User: The target is a SET domain-containing protein from Candidatus Taylorbacteria, possibly just one domain of it: MLLVKTKLKTSDRHGIGLFADQFIRRGTVTWRRSRVFDVAFPPKSLSRMPAFIKKQFLKYSYFDHGKKEYILCFDDQRFINHSRRPNIQSCPHLDKAIRDIKKGEELVCNYRDYEYDWFERRRLNEKSFKK

The starting design is an 88-residue minibinder: MTKEELKKEIIEIVSEILKGNNKEFINELREYLDNYDEEILEEIKEAVKKLKKYLEKNPDKDEILKDSKFKRMIIILLIMQVIEKNFQ

Modelled complex:
Amino acid sequence: MLLVKTKLKTSDRHGIGLFADQFIRRGTVTWRRSRVFDVAFPPKSLSRMPAFIKKQFLKYSYFDHGKKEYILCFDDQRFINHSRRPNIQSCPHLDKAIRDIKKGEELVCNYRDYEYDWFERRRLNEKSFKK
Amino acid sequence: MTKEELKKEIIEIVSEILKGNNKEFINELREYLDNYDEEILEEIKEAVKKLKKYLEKNPDKDEILKDSKFKRMIIILLIMQVIEKNFQ
């Protein structure tokens, strides 16, 4: 779950972005996985989903290689965009600010930090995200 | 409809879909909906109404649709789809 105030806006980087709606000090934990609210499924569960649900689930989820699970964020965290110069350090269970972030700045992370094969798994190019 | 009326209706519909002990999810969803205006909340309401109608007409069609965890997943996906559509 997001632990800081955020707002969704159109992003100059890519599609919809997640923006700070408060000052965020370096070292702040901005997001933490909630086992209560975030939904996780092993890969074998995908075959039980109706096709249209499966497509949407894969679009919005990430894969935790350590636990071998797909995870769907409960909240707007899923809208965080990719950057090679992030202001958020991510892992599968936690996000942390790596510098001071002003109100109105976009939160960005390096997707490879939480899912090393994010682009390969989706057959997407990293360059589709502007920097 | 006002924002508070829309939130109340969404929560009632979702509560009927999930049934059983989902108090923590319902409370968190109520707070999450505070982030959105009436236009988006109206679309969320219509999406969850359609899901409820589908489940009522197909009670035994798909065993995964009886699972509370799968129902929560579907509700989250429908909301995300509404949000993304409104930012295109």

Where do they meet?

Advisor: Binder helix 5 lies along a largely hydrophobic target surface including F41, M49, I53, F57, Y60 and L72, while helix 2 covers target V36, F37 and F74 through D76. All structures and binding outcomes here are computed, not measured. Each mutant is compared with the incumbent, the best design so far.

User: What does M73->T + E84->W do to the binder?

Advisor: M73 rests on target F41, M49 and F57; E84 touches I16, hydrogen-bonds to Y60 and forms a salt bridge with K59. The mutant is predicted to bind far worse, with no reliable placement. Shortening a hydrophobic anchor and removing a charge pair could both contribute.

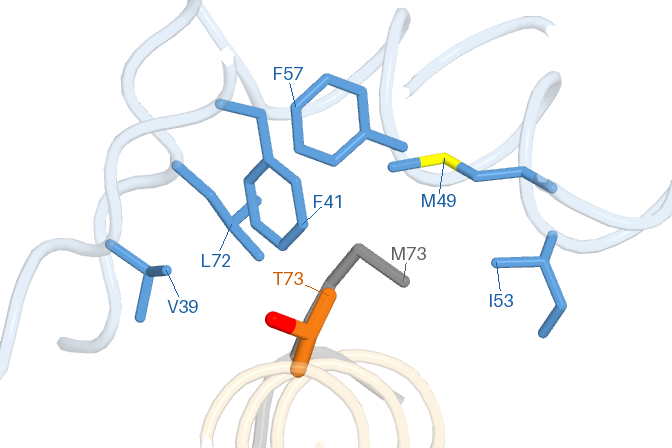
M73->T near target F41, M49 and F57, with old side chains gray, new ones orange and target residues blue. Only one of the repeated predictions is pictured each time, with dashes for its possible hydrogen bonds; some don't hold up in repeat predictions, and the text doesn't count them.

User: And E24->W + E28->N?

Advisor: E24 lies against target V36 and F37, and E28 against M1, F37 and F74. The pair is expected to reduce affinity. Tryptophan gains no partners, and asparagine, perhaps too short, loses M1.

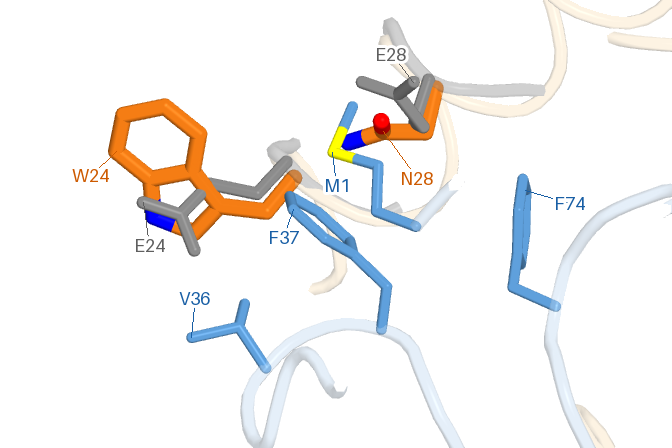
E24->W + E28->N beside target M1, V36, F37 and F74.

User: What about E24->K + E28->F?

Advisor: These replace the same glutamates flanking target F37, and are predicted to be severely damaging. No dependable complex emerges, so contacts cannot say whether charge or bulk is responsible.

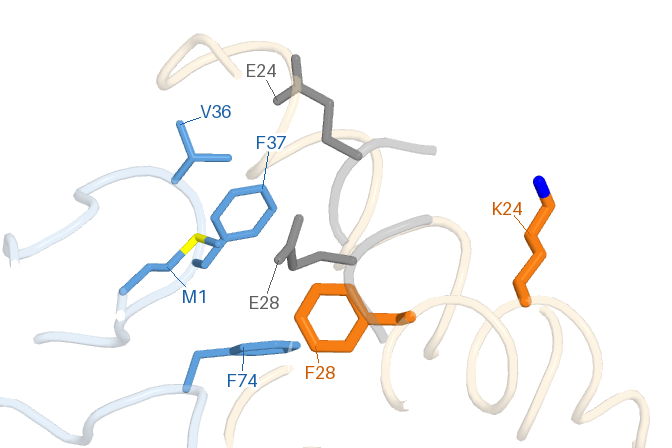
E24->K + E28->F laid onto the earlier design's pose, near target M1, V36, F37 and F74.

User: How does Y36->T + I74->F fare?

Advisor: Y36 touches target L8 and hydrogen-bonds to D76; binder I74 meets I53. This mutant is predicted to bind worse. Phenylalanine still meets only I53, while threonine loses both of tyrosine's partners, probably for lack of reach.

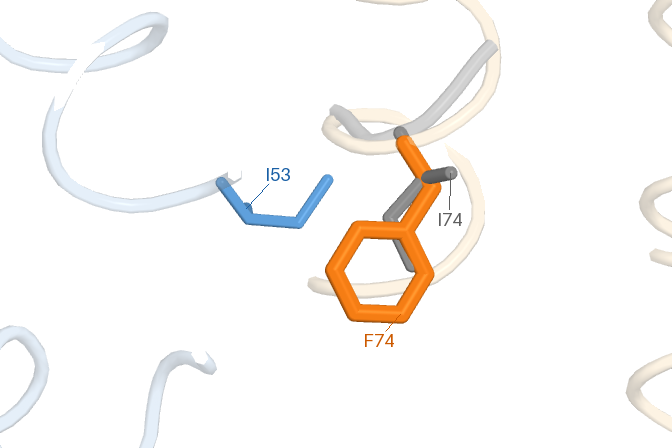
I74->F next to target I53.

User: I64->D + I76->W?

Advisor: I64 contacts target R48 and P50, and binder I76 sits on L72 and F74. A large drop in affinity is expected. Aspartate makes no lasting contact, and tryptophan keeps only F74. Binder F70 also loses target M49, suggesting that the bulky ring may displace the helix.

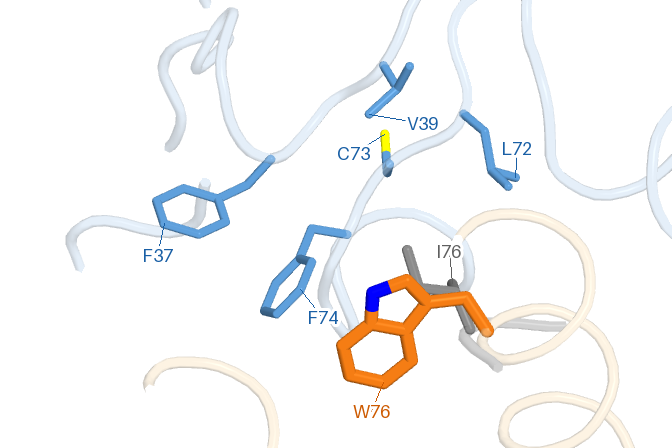
I76->W among target F37, V39, L72, C73 and F74.

User: What happens with K69->G + L77->I?

Advisor: K69 lies across target V39 and F41 and hydrogen-bonds to the A40 backbone; L77 nestles among Q56, F57, Y60 and L72. The combination is predicted to be damaging. Glycine hardly reaches the target, and isoleucine retains only Q56 and F57. Glycine's poor helix propensity may add to the loss.

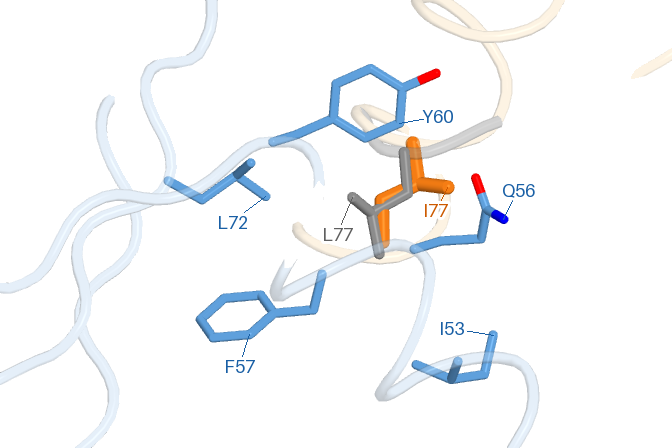
L77->I amid target I53, Q56, F57, Y60 and L72.

User: And E24->W + L77->R?

Advisor: E24 borders target V36 and F37, and L77 fills the pocket by F57 and L72. The mutant is predicted to bind much worse, and its position is uncertain. Burying arginine's charge is a plausible cause, though tryptophan may share the blame.

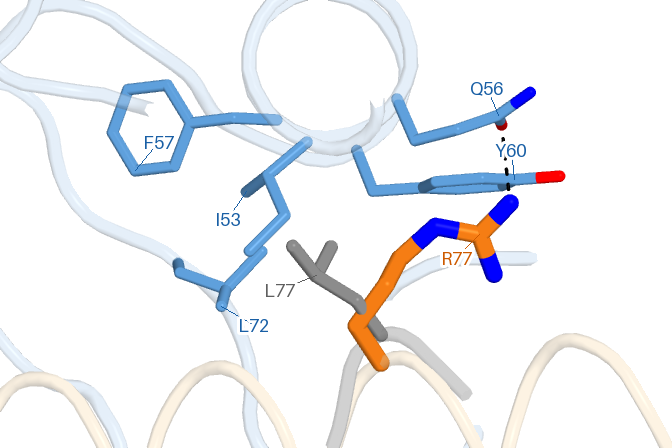
L77->R near target I53, Q56, F57, Y60 and L72.

User: What about L77->I + M80->H?

Advisor: L77 occupies that pocket, and M80 leans on target Y60 and R78. Together the replacements are expected to enhance affinity, and this becomes the incumbent. Isoleucine holds all four of leucine's partners. Histidine keeps methionine's, adds F79 and hydrogen-bonds to the backbone of target F74 and D75. Satisfying those polar groups may explain the gain, although neither replacement is tested alone.

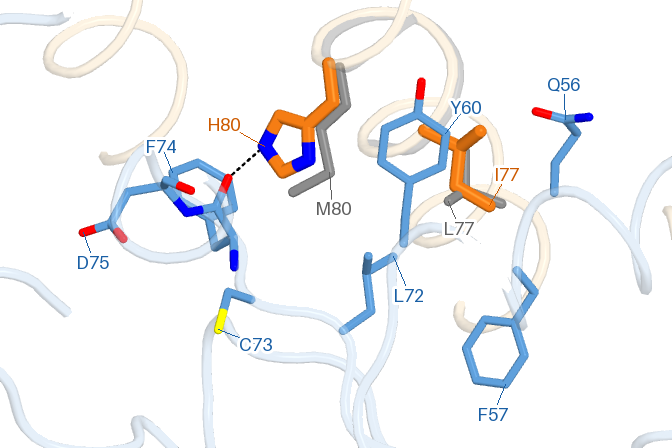
L77->I + M80->H with target Q56, F57, Y60 and L72 through D75.

User: Building on that, E28->L + N86->Y?

Advisor: E28 spans target M1, F37 and F74, whereas N86 has no stable partner. The prediction is that this binds worse. Tyrosine finds no partner either, and leucine trades F74 for V36. Binder H80 loses target F79 and its bond to D75, hinting at a shifted fit.

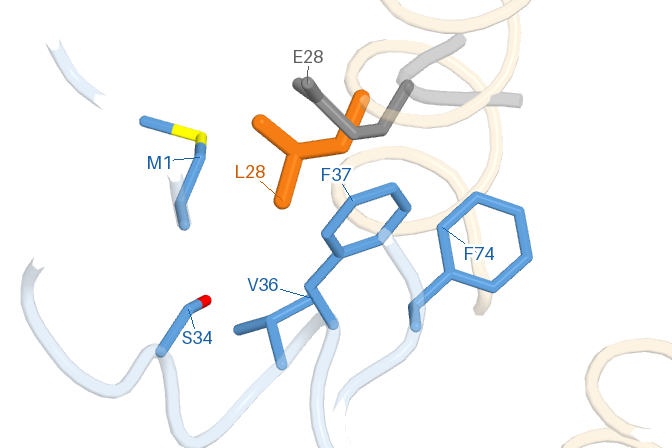
E28->L beside target M1, S34, V36, F37 and F74.

User: And E28->L + F70->Y?

Advisor: E28 has those same three partners, and F70 rests on target F41 and M49. Affinity is expected to fall. Leucine touches only V36 and F37, and tyrosine only M49. Binder H80 again loses its bond to target D75, which may implicate the shared leucine.

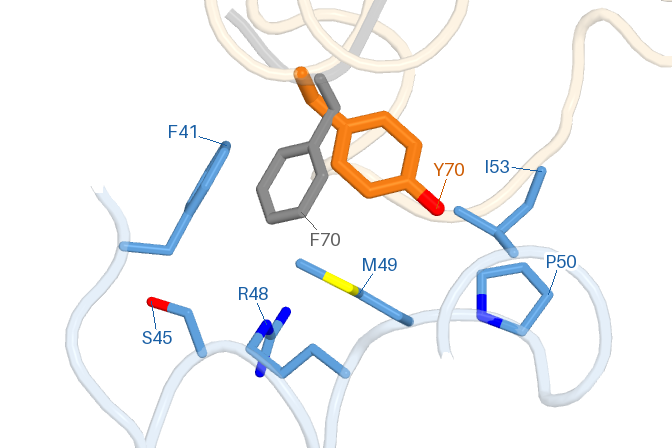
F70->Y near target F41, S45, R48, M49, P50 and I53.

User: How about K69->F + E84->D?

Advisor: K69 covers target V39 and F41 and bonds to A40; E84 touches I16 and bonds to Y60. This pair is predicted to be damaging. Phenylalanine only grazes V39 and F41, and aspartate keeps Y60 but loses I16. Thinner packing at either site could be responsible.

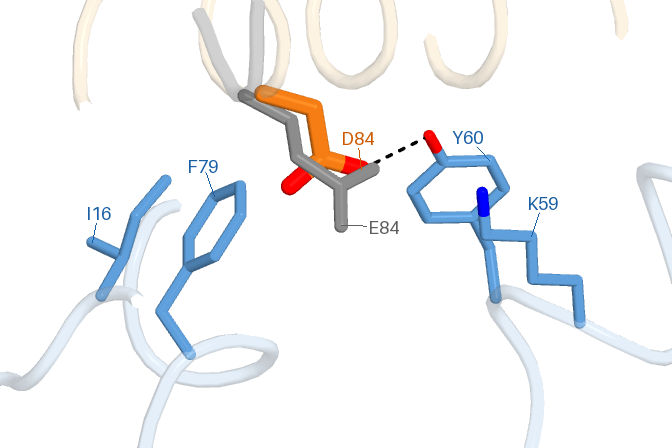
E84->D near target I16, K59, Y60 and F79.

User: E28->D + E84->N?

Advisor: E28 reaches target M1, F37 and F74, and E84 reaches I16 and Y60. The mutant is predicted to bind far worse. Aspartate loses F74, and asparagine keeps just the Y60 hydrogen bond. Both are a carbon shorter than glutamate, so length probably matters.

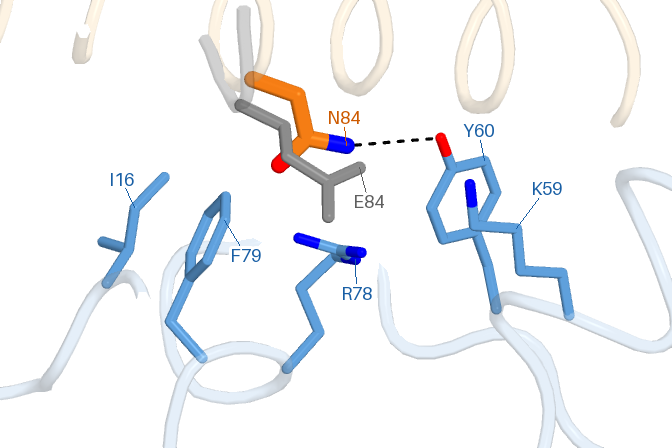
E84->N near target I16, K59, Y60, R78 and F79.

User: What does E28->S + F70->Y do?

Advisor: E28 bridges target M1, F37 and F74, while F70 sits against F41 and M49. These replacements are expected to reduce affinity sharply. Tyrosine keeps both partners and adds a hydrogen bond to R48, but serine retains only F37, making it the likelier cause.

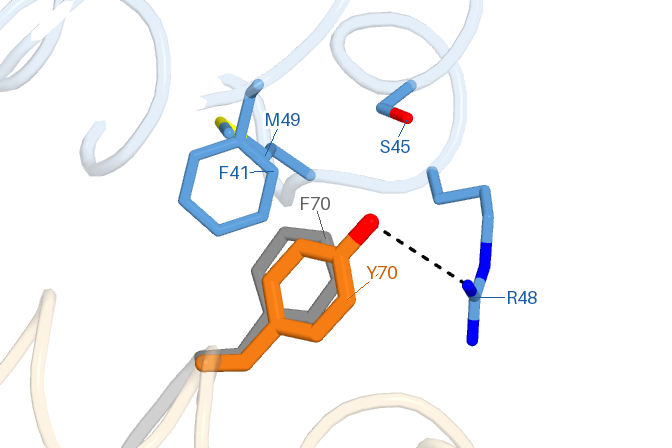
F70->Y with target F41, S45, R48 and M49.

User: And E24->V + K69->I?

Advisor: E24 contacts target V36 and F37; K69 contacts V39, F41 and the A40 backbone. The pair is predicted to be tolerated, with about the same affinity, so the incumbent stays. Valine keeps F37 and isoleucine F41, suggesting that these aromatic contacts suffice and the A40 hydrogen bond is dispensable.

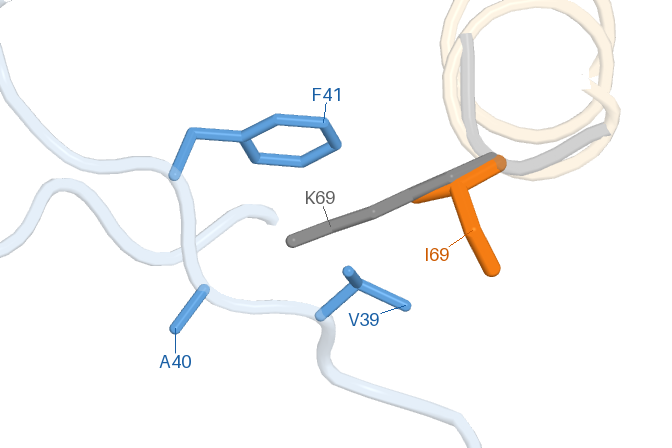
K69->I beside target V39, A40 and F41.

User: What about I64->L + I76->V?

Advisor: I64 touches target R48, and binder I76 touches L72 and F74. Little change in affinity is expected, and the incumbent stands. Leucine adds M49, while valine holds both partners, so a compact branched side chain seems enough at 76.

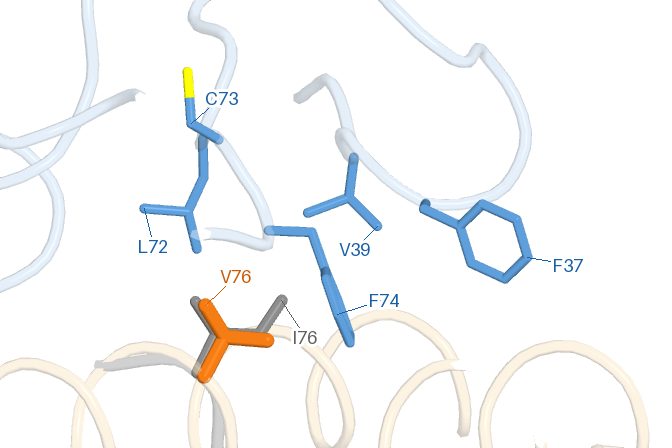
I76->V among target F37, V39, L72, C73 and F74.

User: I77->A + Q81->M?

Advisor: I77 fits among target Q56, F57, Y60 and L72; Q81 hydrogen-bonds to Q56 and touches Y60. This mutant is predicted to bind worse. Alanine scarcely reaches the pocket walls, probably leaving a cavity, and methionine meets only Q56, without the hydrogen bond.

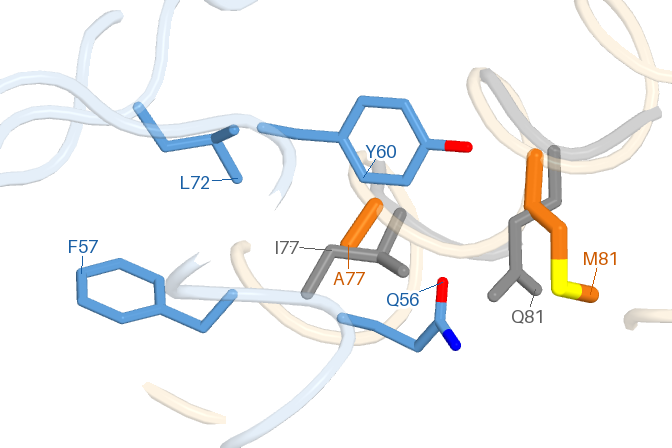
I77->A + Q81->M facing target Q56, F57, Y60 and L72.

User: How does F25->V + Y32->W fare?

Advisor: F25 rests on target F74, and Y32 lies along F74 through D76, hydrogen-bonding to D76. The replacements are predicted to be highly damaging. Tryptophan preserves that bond, but valine moves to V36 and F37. Binder L29 also leaves target F74, and Y36 leaves L8, so helix 2 probably sits differently.

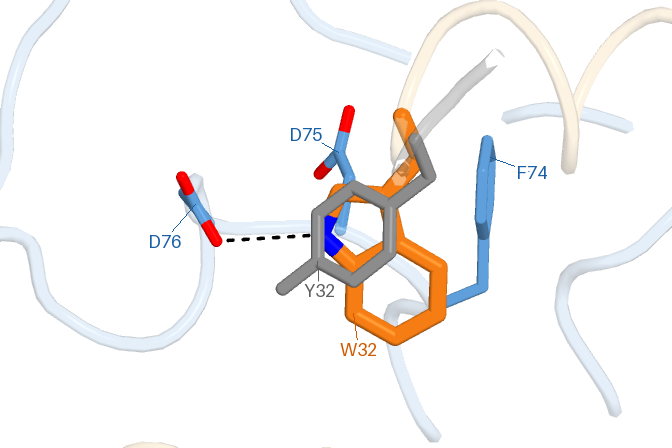
Y32->W against target F74, D75 and D76.

User: And I64->E + F70->Y?

Advisor: I64 leans on target R48, and F70 on F41 and M49. This pair is predicted to be advantageous and becomes the incumbent. Glutamate only brushes R48, while tyrosine contacts F41, S45, R48 and M49. Binder Y54, L65 and I77 gain target F52, P50 and I53, respectively. Broader packing may explain the gain, and the earlier F70->Y losses may reflect their replacements at 28.

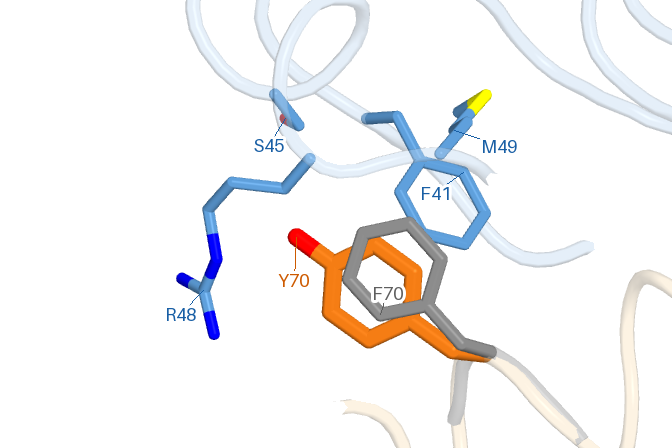
F70->Y amid target F41, S45, R48 and M49.

User: Which design is best overall?

Advisor: The one carrying I64->E + F70->Y + L77->I + M80->H, predicted to bind far better than the start, with a confidently modelled interface: MTKEELKKEIIEIVSEILKGNNKEFINELREYLDNYDEEILEEIKEAVKKLKKYLEKNPDKDEELKDSKYKRMIIIILIHQVIEKNFQ

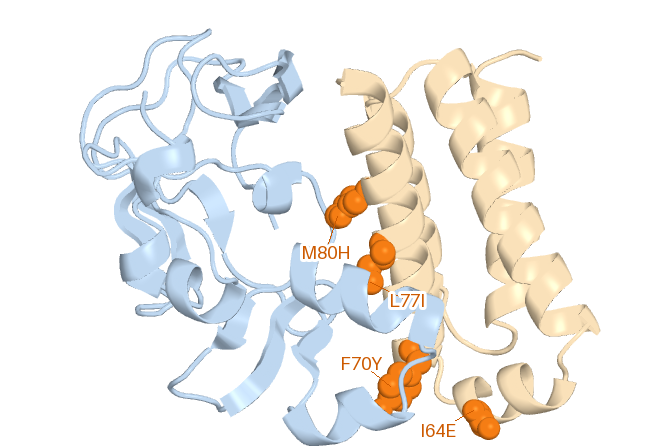
The final complex, with the target pale blue, the binder pale orange and side chains differing from the start as orange spheres.

User: What does this target want from a binder?

Advisor: The predictions favor a hydrophobic face on binder helix 5: methionine at 73, isoleucine or valine at 76, and isoleucine or leucine at 77. Around it they favor tyrosine at 70, alongside E64; histidine at 80, bonding to the target backbone; and glutamate at 84, reaching target I16, K59 and Y60. Near target F74 and D76, they favor keeping binder F25, E28, Y32 and Y36. Positions 24, 64 and 69 accept some variation.

The likely things to avoid are replacing E28, shortening E84, bulk at 76, charge or a cavity at 77, and glycine or phenylalanine at 69. Since all replacements come in pairs, these individual preferences remain inferences.